Designing a nanobody against an HPF/RaiA family protein

The starting design is a 112-residue nanobody that lies across the helical face of its target, an HPF/RaiA family ribosome-associated protein from a Bacteroidales bacterium. All structures and binding effects here are inferred by computation rather than observed.

Target: MEIKVQSIKFDADQKLLDFIDKKVGRIDKYYEDIVRTEVNLSLLADPQNKNVKIIVYIPGTEIIVEKNADTFEEAIVDCVGVLKGALVSAKEKRFK

Starting nanobody: EVQLVESGGGLVQAGGSLRLSCVASGILTDDHDLAWYRQPPGNERDWVATILGSVAGYADSVKGRFTVSRDNAKNTLYLQMNSLEPEDTATYYCWDDDNGIWGQGTLVTVSS

Co-folded model of the target and the binder:
Amino acid sequence: MEIKVQSIKFDADQKLLDFIDKKVGRIDKYYEDIVRTEVNLSLLADPQNKNVKIIVYIPGTEIIVEKNADTFEEAIVDCVGVLKGALVSAKEKRFK
Amino acid sequence: EVQLVESGGGLVQAGGSLRLSCVASGILTDDHDLAWYRQPPGNERDWVATILGSVAGYADSVKGRFTVSRDNAKNTLYLQMNSLEPEDTATYYCWDDDNGIWGQGTLVTVSS
């Protein structure tokens, strides 16, 4: 599974990039036919200003999750938790 | 062989607090992805919280009220539940994503 990471108007450090690759990369065990995954990182003006938007492309559709947190890592964990459930649901609908 | 045993469930009034524990028989490390799920009566199992290393994530319905934590020295995962609501009534399960195992569950009942 290919993971494309973009950071908008800042440079993500390697530790964050490694965390994304390791933790987001695990979602493919919940859906075998993921085409690609995009991870968009941005900074907002609000409290909990670390924004993470993850787009998971599967055949025929995409699953989009967006979360804000005090750190990118926290927002990523929030996104992954939602994505695991959404991918299982999508798999059940496709193969039933 | 890793086993997970949940405890700390019970009956509590709305607005109350409970702390759930999940003790692993094997050694837990920061590389283990550990989670809490819950199954309300007559419903499917829902994700509650995950801890990845030292980083925690939460379902929107519990964020700000629940705190997940781990104590690797005690091989224990915790869920601190505050401001409990009747909607939190469920059997709570510990999940070890790396080993693919569930605990037996501990029942939490929140009365109004």

Numbering runs sequentially along each chain, not by an antibody scheme, and every mutation is in the binder. Its CDR1 and CDR3 aspartates meet the target's Lys22, Lys23, Arg26, Lys29 and Lys84. CDR2 covers target Phe19 and Val77, while the framework lays Trp47 on target Gly81 and Val82 and forms salt bridges to target Lys67 and Asp78. Each mutant is built on, and compared with, the best design so far, which I call the working design.

1. D33F/T50S/Y58F alters Asp33, salt-bridged to target Lys23 and Arg26; Thr50, resting on target Val77; and Tyr58, whose hydrogen bond to target Asp78 involves backbone. The combination probably impairs binding. No reliable pose emerges, and although losing the acid is a plausible cause, the mutations cannot be separated.

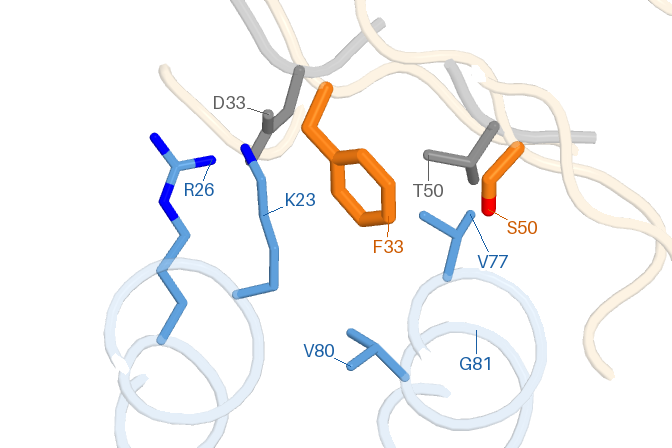
D33F and T50S near target Lys23, Arg26 and Val77, with old side chains gray, new ones orange and target residues blue. Throughout, dashed lines are the polar contacts of just the one model drawn; the description keeps to bonds found in a majority of the models.

2. L52Y replaces a CDR2 leucine lying against target Lys23 and Val77. Its predicted effect is to strengthen binding. The tyrosine packs against target Phe19 and Lys23 and hydrogen-bonds to Lys22, which loses its salt bridge to binder Asp31; binder Asp33 also reaches target Lys84. An aromatic ring likely suits this patch of phenylalanine and lysine methylenes. L52Y enters the working design.

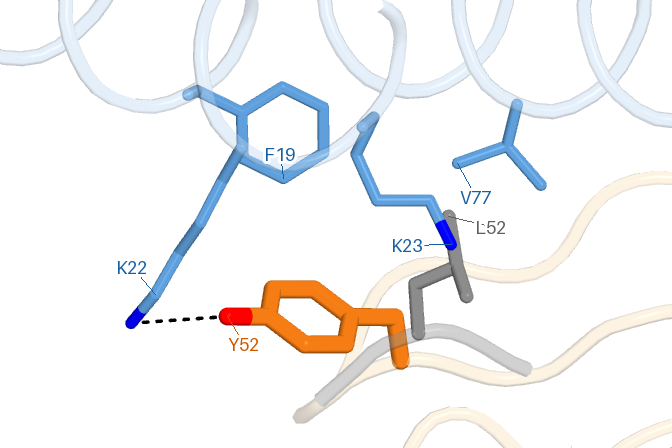
L52Y with target Phe19, Lys22, Lys23 and Val77.

3. A56I enlarges a CDR2 residue that only grazes target Glu74 and Val77. Computationally, this mutant binds less well than the working design. Isoleucine merely brushes Glu74, while binder Asp97 loses links to target Arg26 and Lys29. The added hydrophobic surface seems to find nothing to cover, so Ala56 stays.

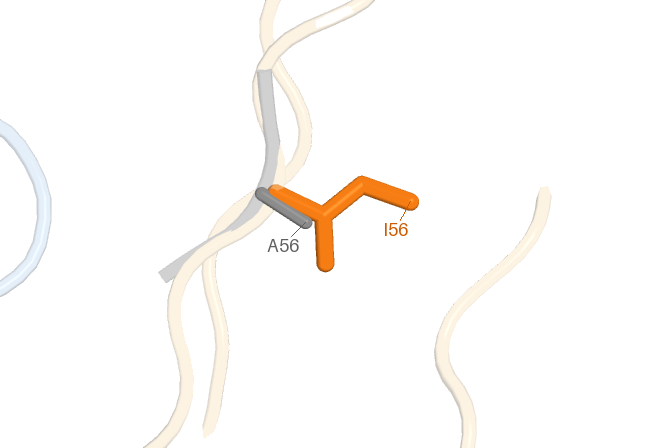
A56I, with no target residue close enough to draw.

4. Y58H changes the ring of the residue that has the backbone hydrogen bond to target Asp78. Predicted affinity improves. That bond persists, and binder Asp33 settles against target Arg26, though binder Val55 loses touch with target Glu74. These contacts do not really explain the gain. His58 is carried forward.

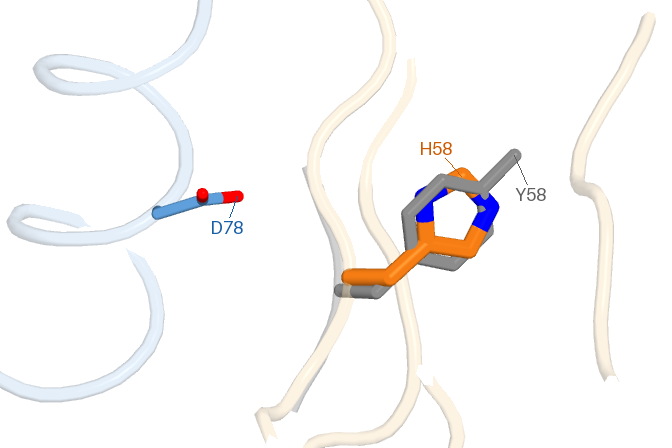
Y58H beside target Asp78.

5. H32S/Y52L/H58Y replaces His32, which has no steady contact, and reverts both Tyr52, on target Phe19, Lys22 and Lys23, and His58, bonded to target Asp78. In short, the prediction is much worse. No trustworthy pose is found. Undoing both gains presumably costs something, but this is just the starting sequence with Ser32, so His32 may matter in a way its contacts do not show.

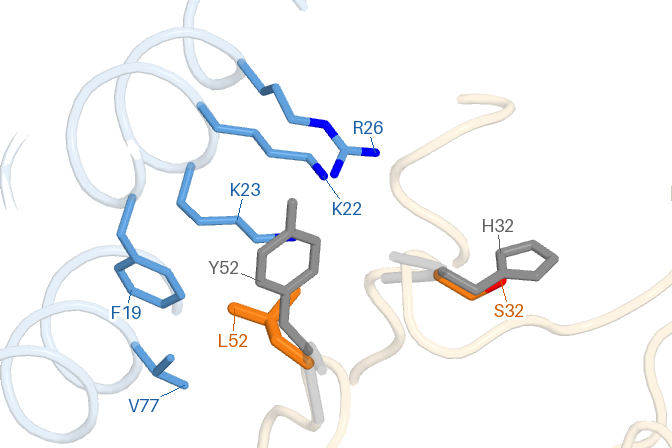
Y52L and H32S with target Phe19, Lys22, Lys23, Arg26 and Val77.

6. D33E/T50I/Y52I lengthens the acid bridging target Lys23, Arg26 and Lys84, and puts isoleucine in place of Thr50, on target Val77, and Tyr52, by target Phe19. This probably weakens binding severely. The complex cannot be placed with confidence. Keeping the negative charge is evidently not enough when the neighboring packing also changes.

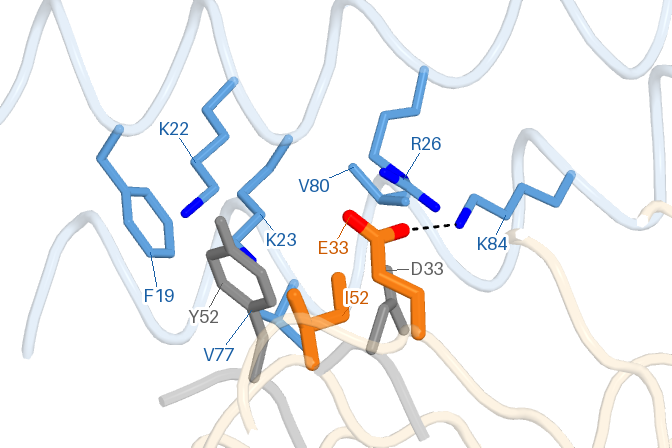
D33E and Y52I near target Phe19, Lys23, Arg26 and Lys84.

7. V55P/D97I/D98R affects Val55, on target Phe19, Glu73 and Val77; Asp97, bonded to target Arg26, Lys29, Tyr30 and Lys84; and Asp98, paired with target Arg26. The computed effect is to weaken binding greatly. There is no dependable pose. CDR3 turning positive opposite a basic surface is a likely reason, though proline could also distort CDR2.

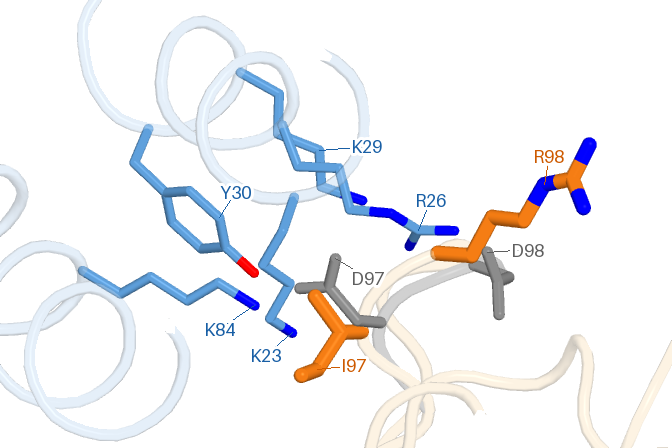
D97I and D98R laid onto the earlier pose, near target Arg26, Lys29, Tyr30 and Lys84.

8. D33A/A56L/G57R removes the acid serving target Lys23, Arg26 and Lys84 and enlarges Ala56 and Gly57, which between them skim target Glu74, Val77 and Asp78. In the calculation, it compares very unfavorably with the working design. No convincing complex forms. Lost charge pairing, crowding at position 57, or both could be responsible.

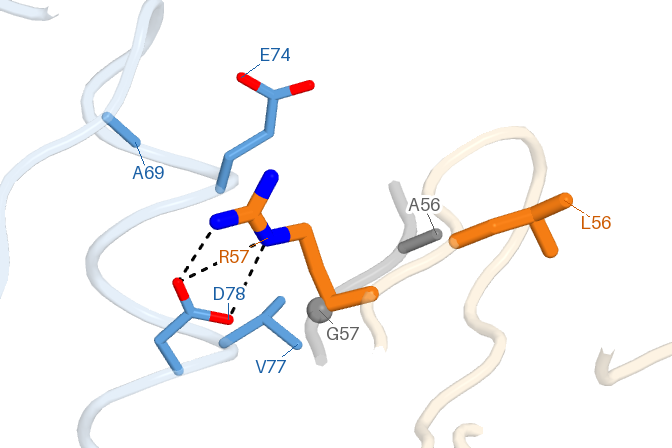
G57R and A56L with target Ala69, Glu74, Val77 and Asp78.

9. D33Q alone puts a neutral amide in place of the acid bridging target Lys23, Arg26 and Lys84. Expected affinity falls. Glutamine still packs against Lys23 and Arg26 and hydrogen-bonds to Lys23, but it cannot form salt bridges, and binder Asp97 loses its own to target Lys84. The charge itself appears to matter, so Asp33 stays.

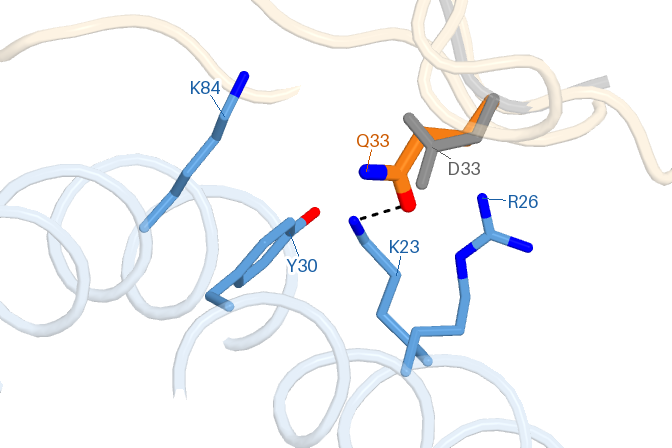
D33Q among target Lys23, Arg26, Tyr30 and Lys84.

10. S54G/D97E/G100E changes Ser54 and Gly100, neither in steady contact, and lengthens Asp97, which engages target Arg26, Lys29, Tyr30 and Lys84. In a word, the prediction is better. Glu97 gives up Arg26 but keeps the other bonds and adds packing against Lys29 and Tyr30. Binder Tyr37 now hydrogen-bonds to target Lys84, which Asp33 releases. Gly54 makes no steady contact and Glu100 only grazes target Lys29. The longer acid may fit better, but no mutant isolates it, and all three join the working design.

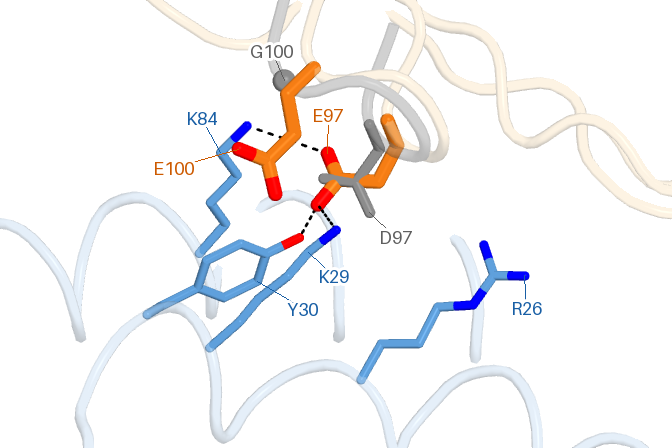
D97E and G100E with target Arg26, Lys29, Tyr30 and Lys84.

11. E97W puts a large aromatic ring where glutamate bridges target Lys29 and Lys84 and hydrogen-bonds to Tyr30. It probably impairs binding. Tryptophan lies against target Arg26, Tyr30 and Lys84, but the position's polar bonds vanish, as does binder Tyr37's hold on Lys84. Packing apparently cannot repay the lost charge.

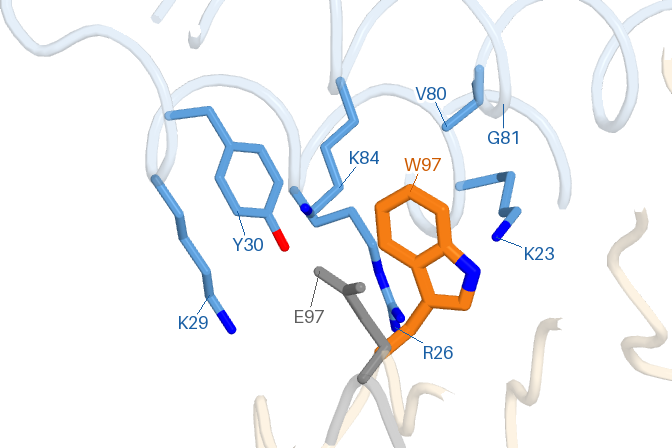
E97W near target Arg26, Lys29, Tyr30 and Lys84.

12. D33K reverses the charge of the residue paired with target Lys23 and Arg26. What this does in the model is weaken binding drastically. No credible pose remains. Lysine would be repelled by both partners, which fits a penalty larger than that of neutral glutamine.

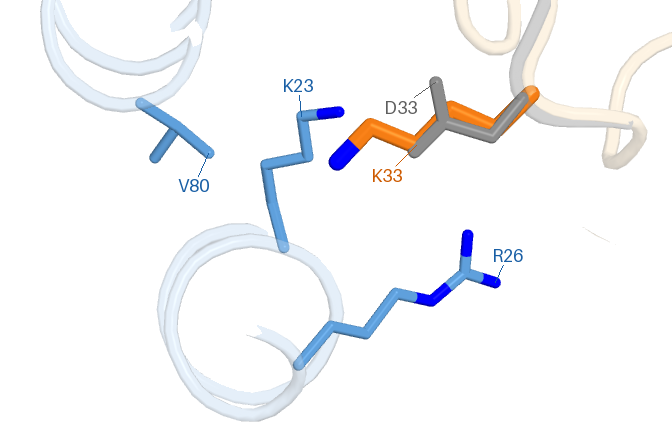
D33K laid onto the earlier pose, by target Lys23, Arg26 and Val80.

13. A56R brings a long, basic side chain to the alanine skimming target Glu74 and Val77. Computationally, it binds comparably to the working design. Arginine only brushes the same residues and forms no salt bridge to Glu74. Size alone therefore cannot explain isoleucine's penalty; a flexible, polar chain may simply be more comfortable in solvent. Ala56 is retained.

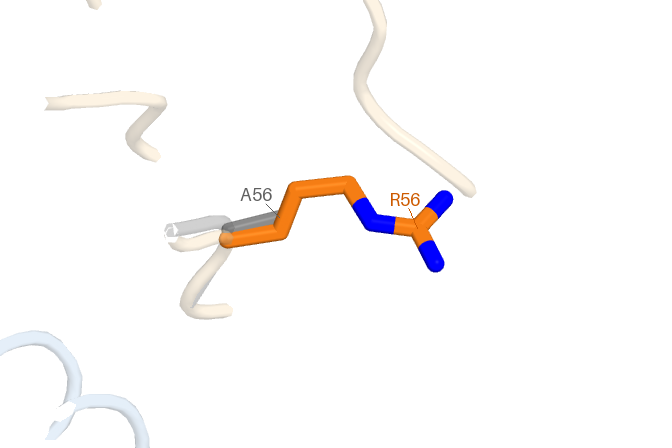
A56R, with no target residue near enough to be shown.

14. E97L substitutes an aliphatic side chain for the acid that holds target Lys29, Tyr30 and Lys84. Predicted affinity drops sharply. Leucine packs against target Arg26, Lys29 and Tyr30 without polar bonds, and binder Asp33 loses its salt bridge to Arg26. Again the site seems to want a carboxylate; tryptophan's broader surface may have softened the same loss.

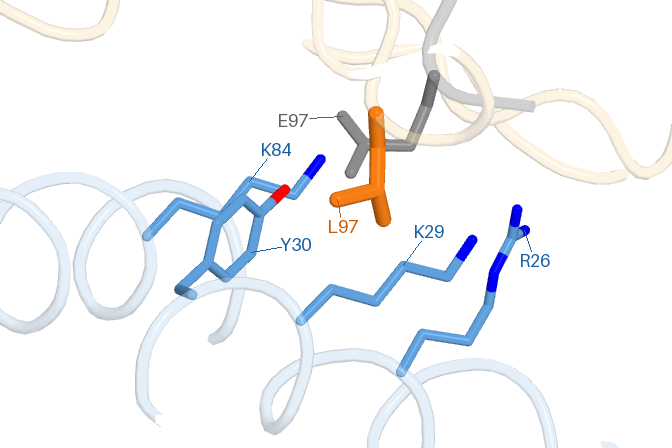
E97L with target Arg26, Lys29, Tyr30 and Lys84.

15. D31G/D33G/Y52S trims Asp31, now without a steady contact; Asp33, paired with target Lys23 and Arg26; and Tyr52, on target Phe19 and Lys23. I would sum up the prediction as far worse. The glycines scarcely reach the target, and serine keeps only Lys23. Binder Glu97 trades target Lys29 for Lys23 and Arg26, while binder Glu44 nears the like-charged target Glu92. The nanobody seems to shift once these side chains are gone.

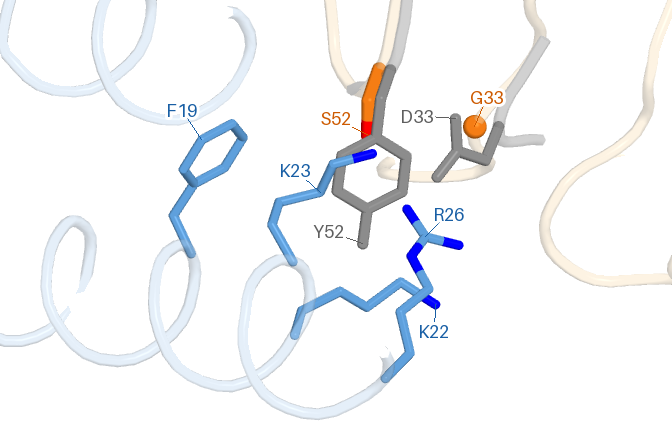
Y52S and D33G with target Phe19, Lys22, Lys23 and Arg26.

16. Y52G/G57A/W95Y removes the ring on target Phe19 and Lys23, adds a methyl to Gly57 beside target Val77 and Asp78, and shrinks Trp95, which grazes target Lys84. Binding probably suffers badly. Gly52 hardly meets Lys23, and Tyr95 only brushes target Tyr30. Ala57 packs against Val77 and Asp78, but binder His58 loses its bond to Asp78 and binder Asp60 comes close to that acid. The missing ring and a wedging methyl are both plausible causes.

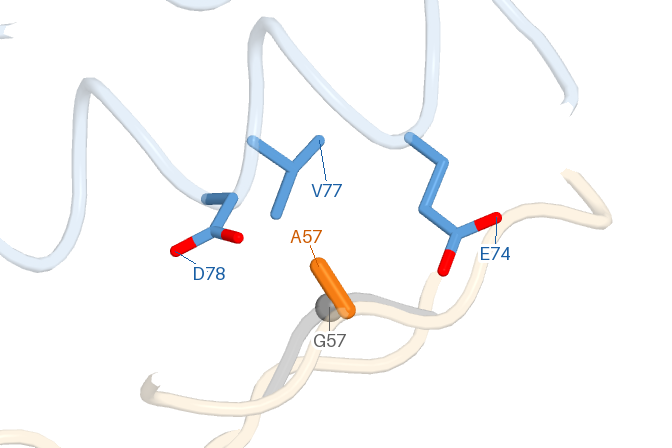
G57A beside target Glu74, Val77 and Asp78.

17. D33H/H58N/W95N replaces the acid paired with target Lys23 and Arg26, the histidine bonded to target Asp78, and the tryptophan grazing target Lys84. The modelled effect is much weaker binding. His33 touches the same partners without salt bridges, Asn58 keeps the backbone bond, and Asn95 remains marginal. Binder Tyr52 and Val55 lose packing on target Lys23 and Val77, respectively. The lost charge is my main suspect, though it is not isolated here.

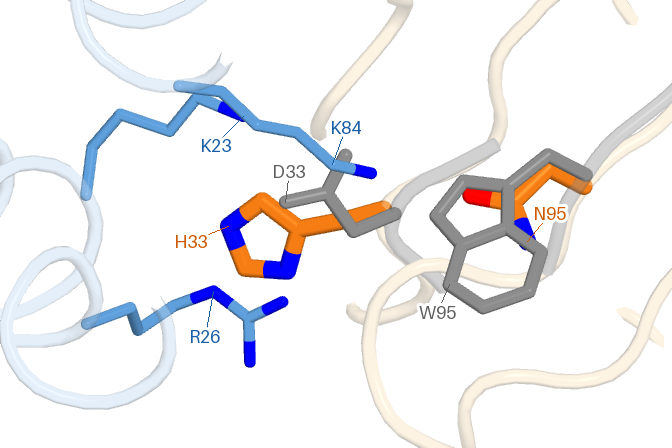
D33H and W95N with target Lys23, Arg26 and Lys84.

18. Y52R/G57R/E97G changes Tyr52, on target Phe19 and Lys23; Gly57, skimming target Val77 and Asp78; and Glu97, bonded to target Lys29, Tyr30 and Lys84. Computationally, it falls far short of the working design. Its placement is unresolved. Adding arginines while deleting an acid probably suits this lysine-rich face poorly.

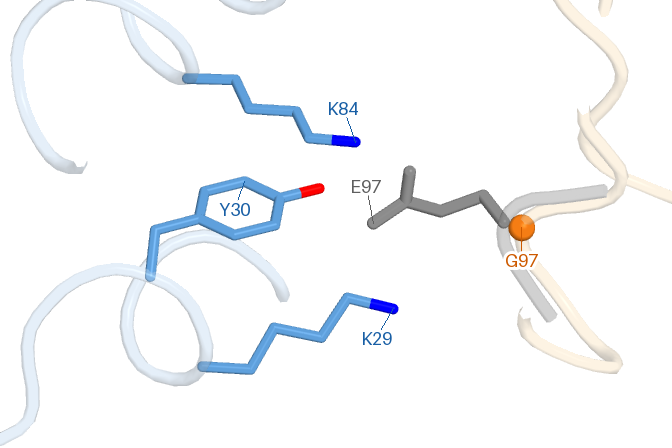
E97G laid onto the earlier pose, near target Lys29, Tyr30 and Lys84.

19. Y52S/G57R/D98E shortens the tyrosine on target Phe19 and Lys23, enlarges the glycine by target Val77 and Asp78, and extends the acid paired with target Arg26. Expected affinity is greatly reduced. No reliable pose is found, as with every mutant carrying Arg57. That suggests crowding, although Arg57 is never tested alone and the aromatic ring is lost too.

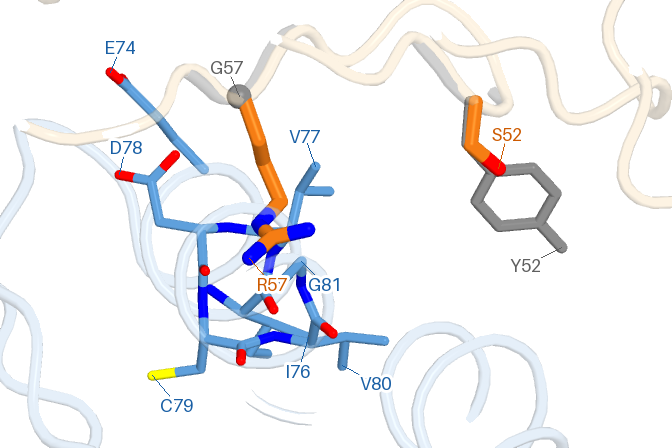
G57R and Y52S laid onto the earlier pose, near target Glu74, Val77 and Asp78.

The best design overall is mutant 10, which carries L52Y/S54G/Y58H/D97E/G100E. It is predicted to bind far better than the start, with a confidently modelled interface.

Final nanobody: EVQLVESGGGLVQAGGSLRLSCVASGILTDDHDLAWYRQPPGNERDWVATIYGGVAGHADSVKGRFTVSRDNAKNTLYLQMNSLEPEDTATYYCWDEDNEIWGQGTLVTVSS

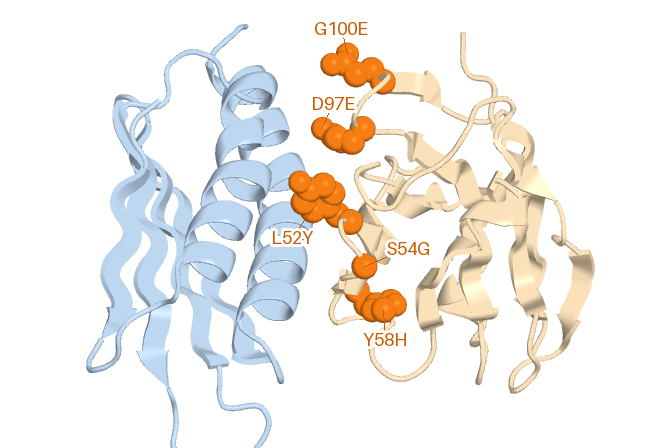
The final complex, with the target pale blue, the binder pale orange and side chains that differ from the start as orange spheres.

For this target, the predictions favor acids facing the basic helical surface: binder Asp33 for target Lys23 and Arg26, and Glu97 for target Lys29, Tyr30 and Lys84. Single mutations support both, while binder Asp98 adds a salt bridge to target Arg26. Beside them, the predictions favor tyrosine at binder position 52, against target Phe19 and Lys23, and histidine over tyrosine at 58, for reasons that remain unclear.

The remaining support is not tested one residue at a time. Compact Thr50 and Val55 cover target Val77, and aromatic Trp47 lies over target Gly81 and Val82. Framework Tyr37, Asp60 and Lys63 supply polar partners for target Lys84, Lys67 and Asp78, respectively.

The predictions argue against neutralizing binder positions 33 or 97, and strongly against lysine at 33. Enlarging position 56 brings no gain. On the weaker evidence of combined mutations, they also discourage removing the ring at 52 or adding a side chain at 57.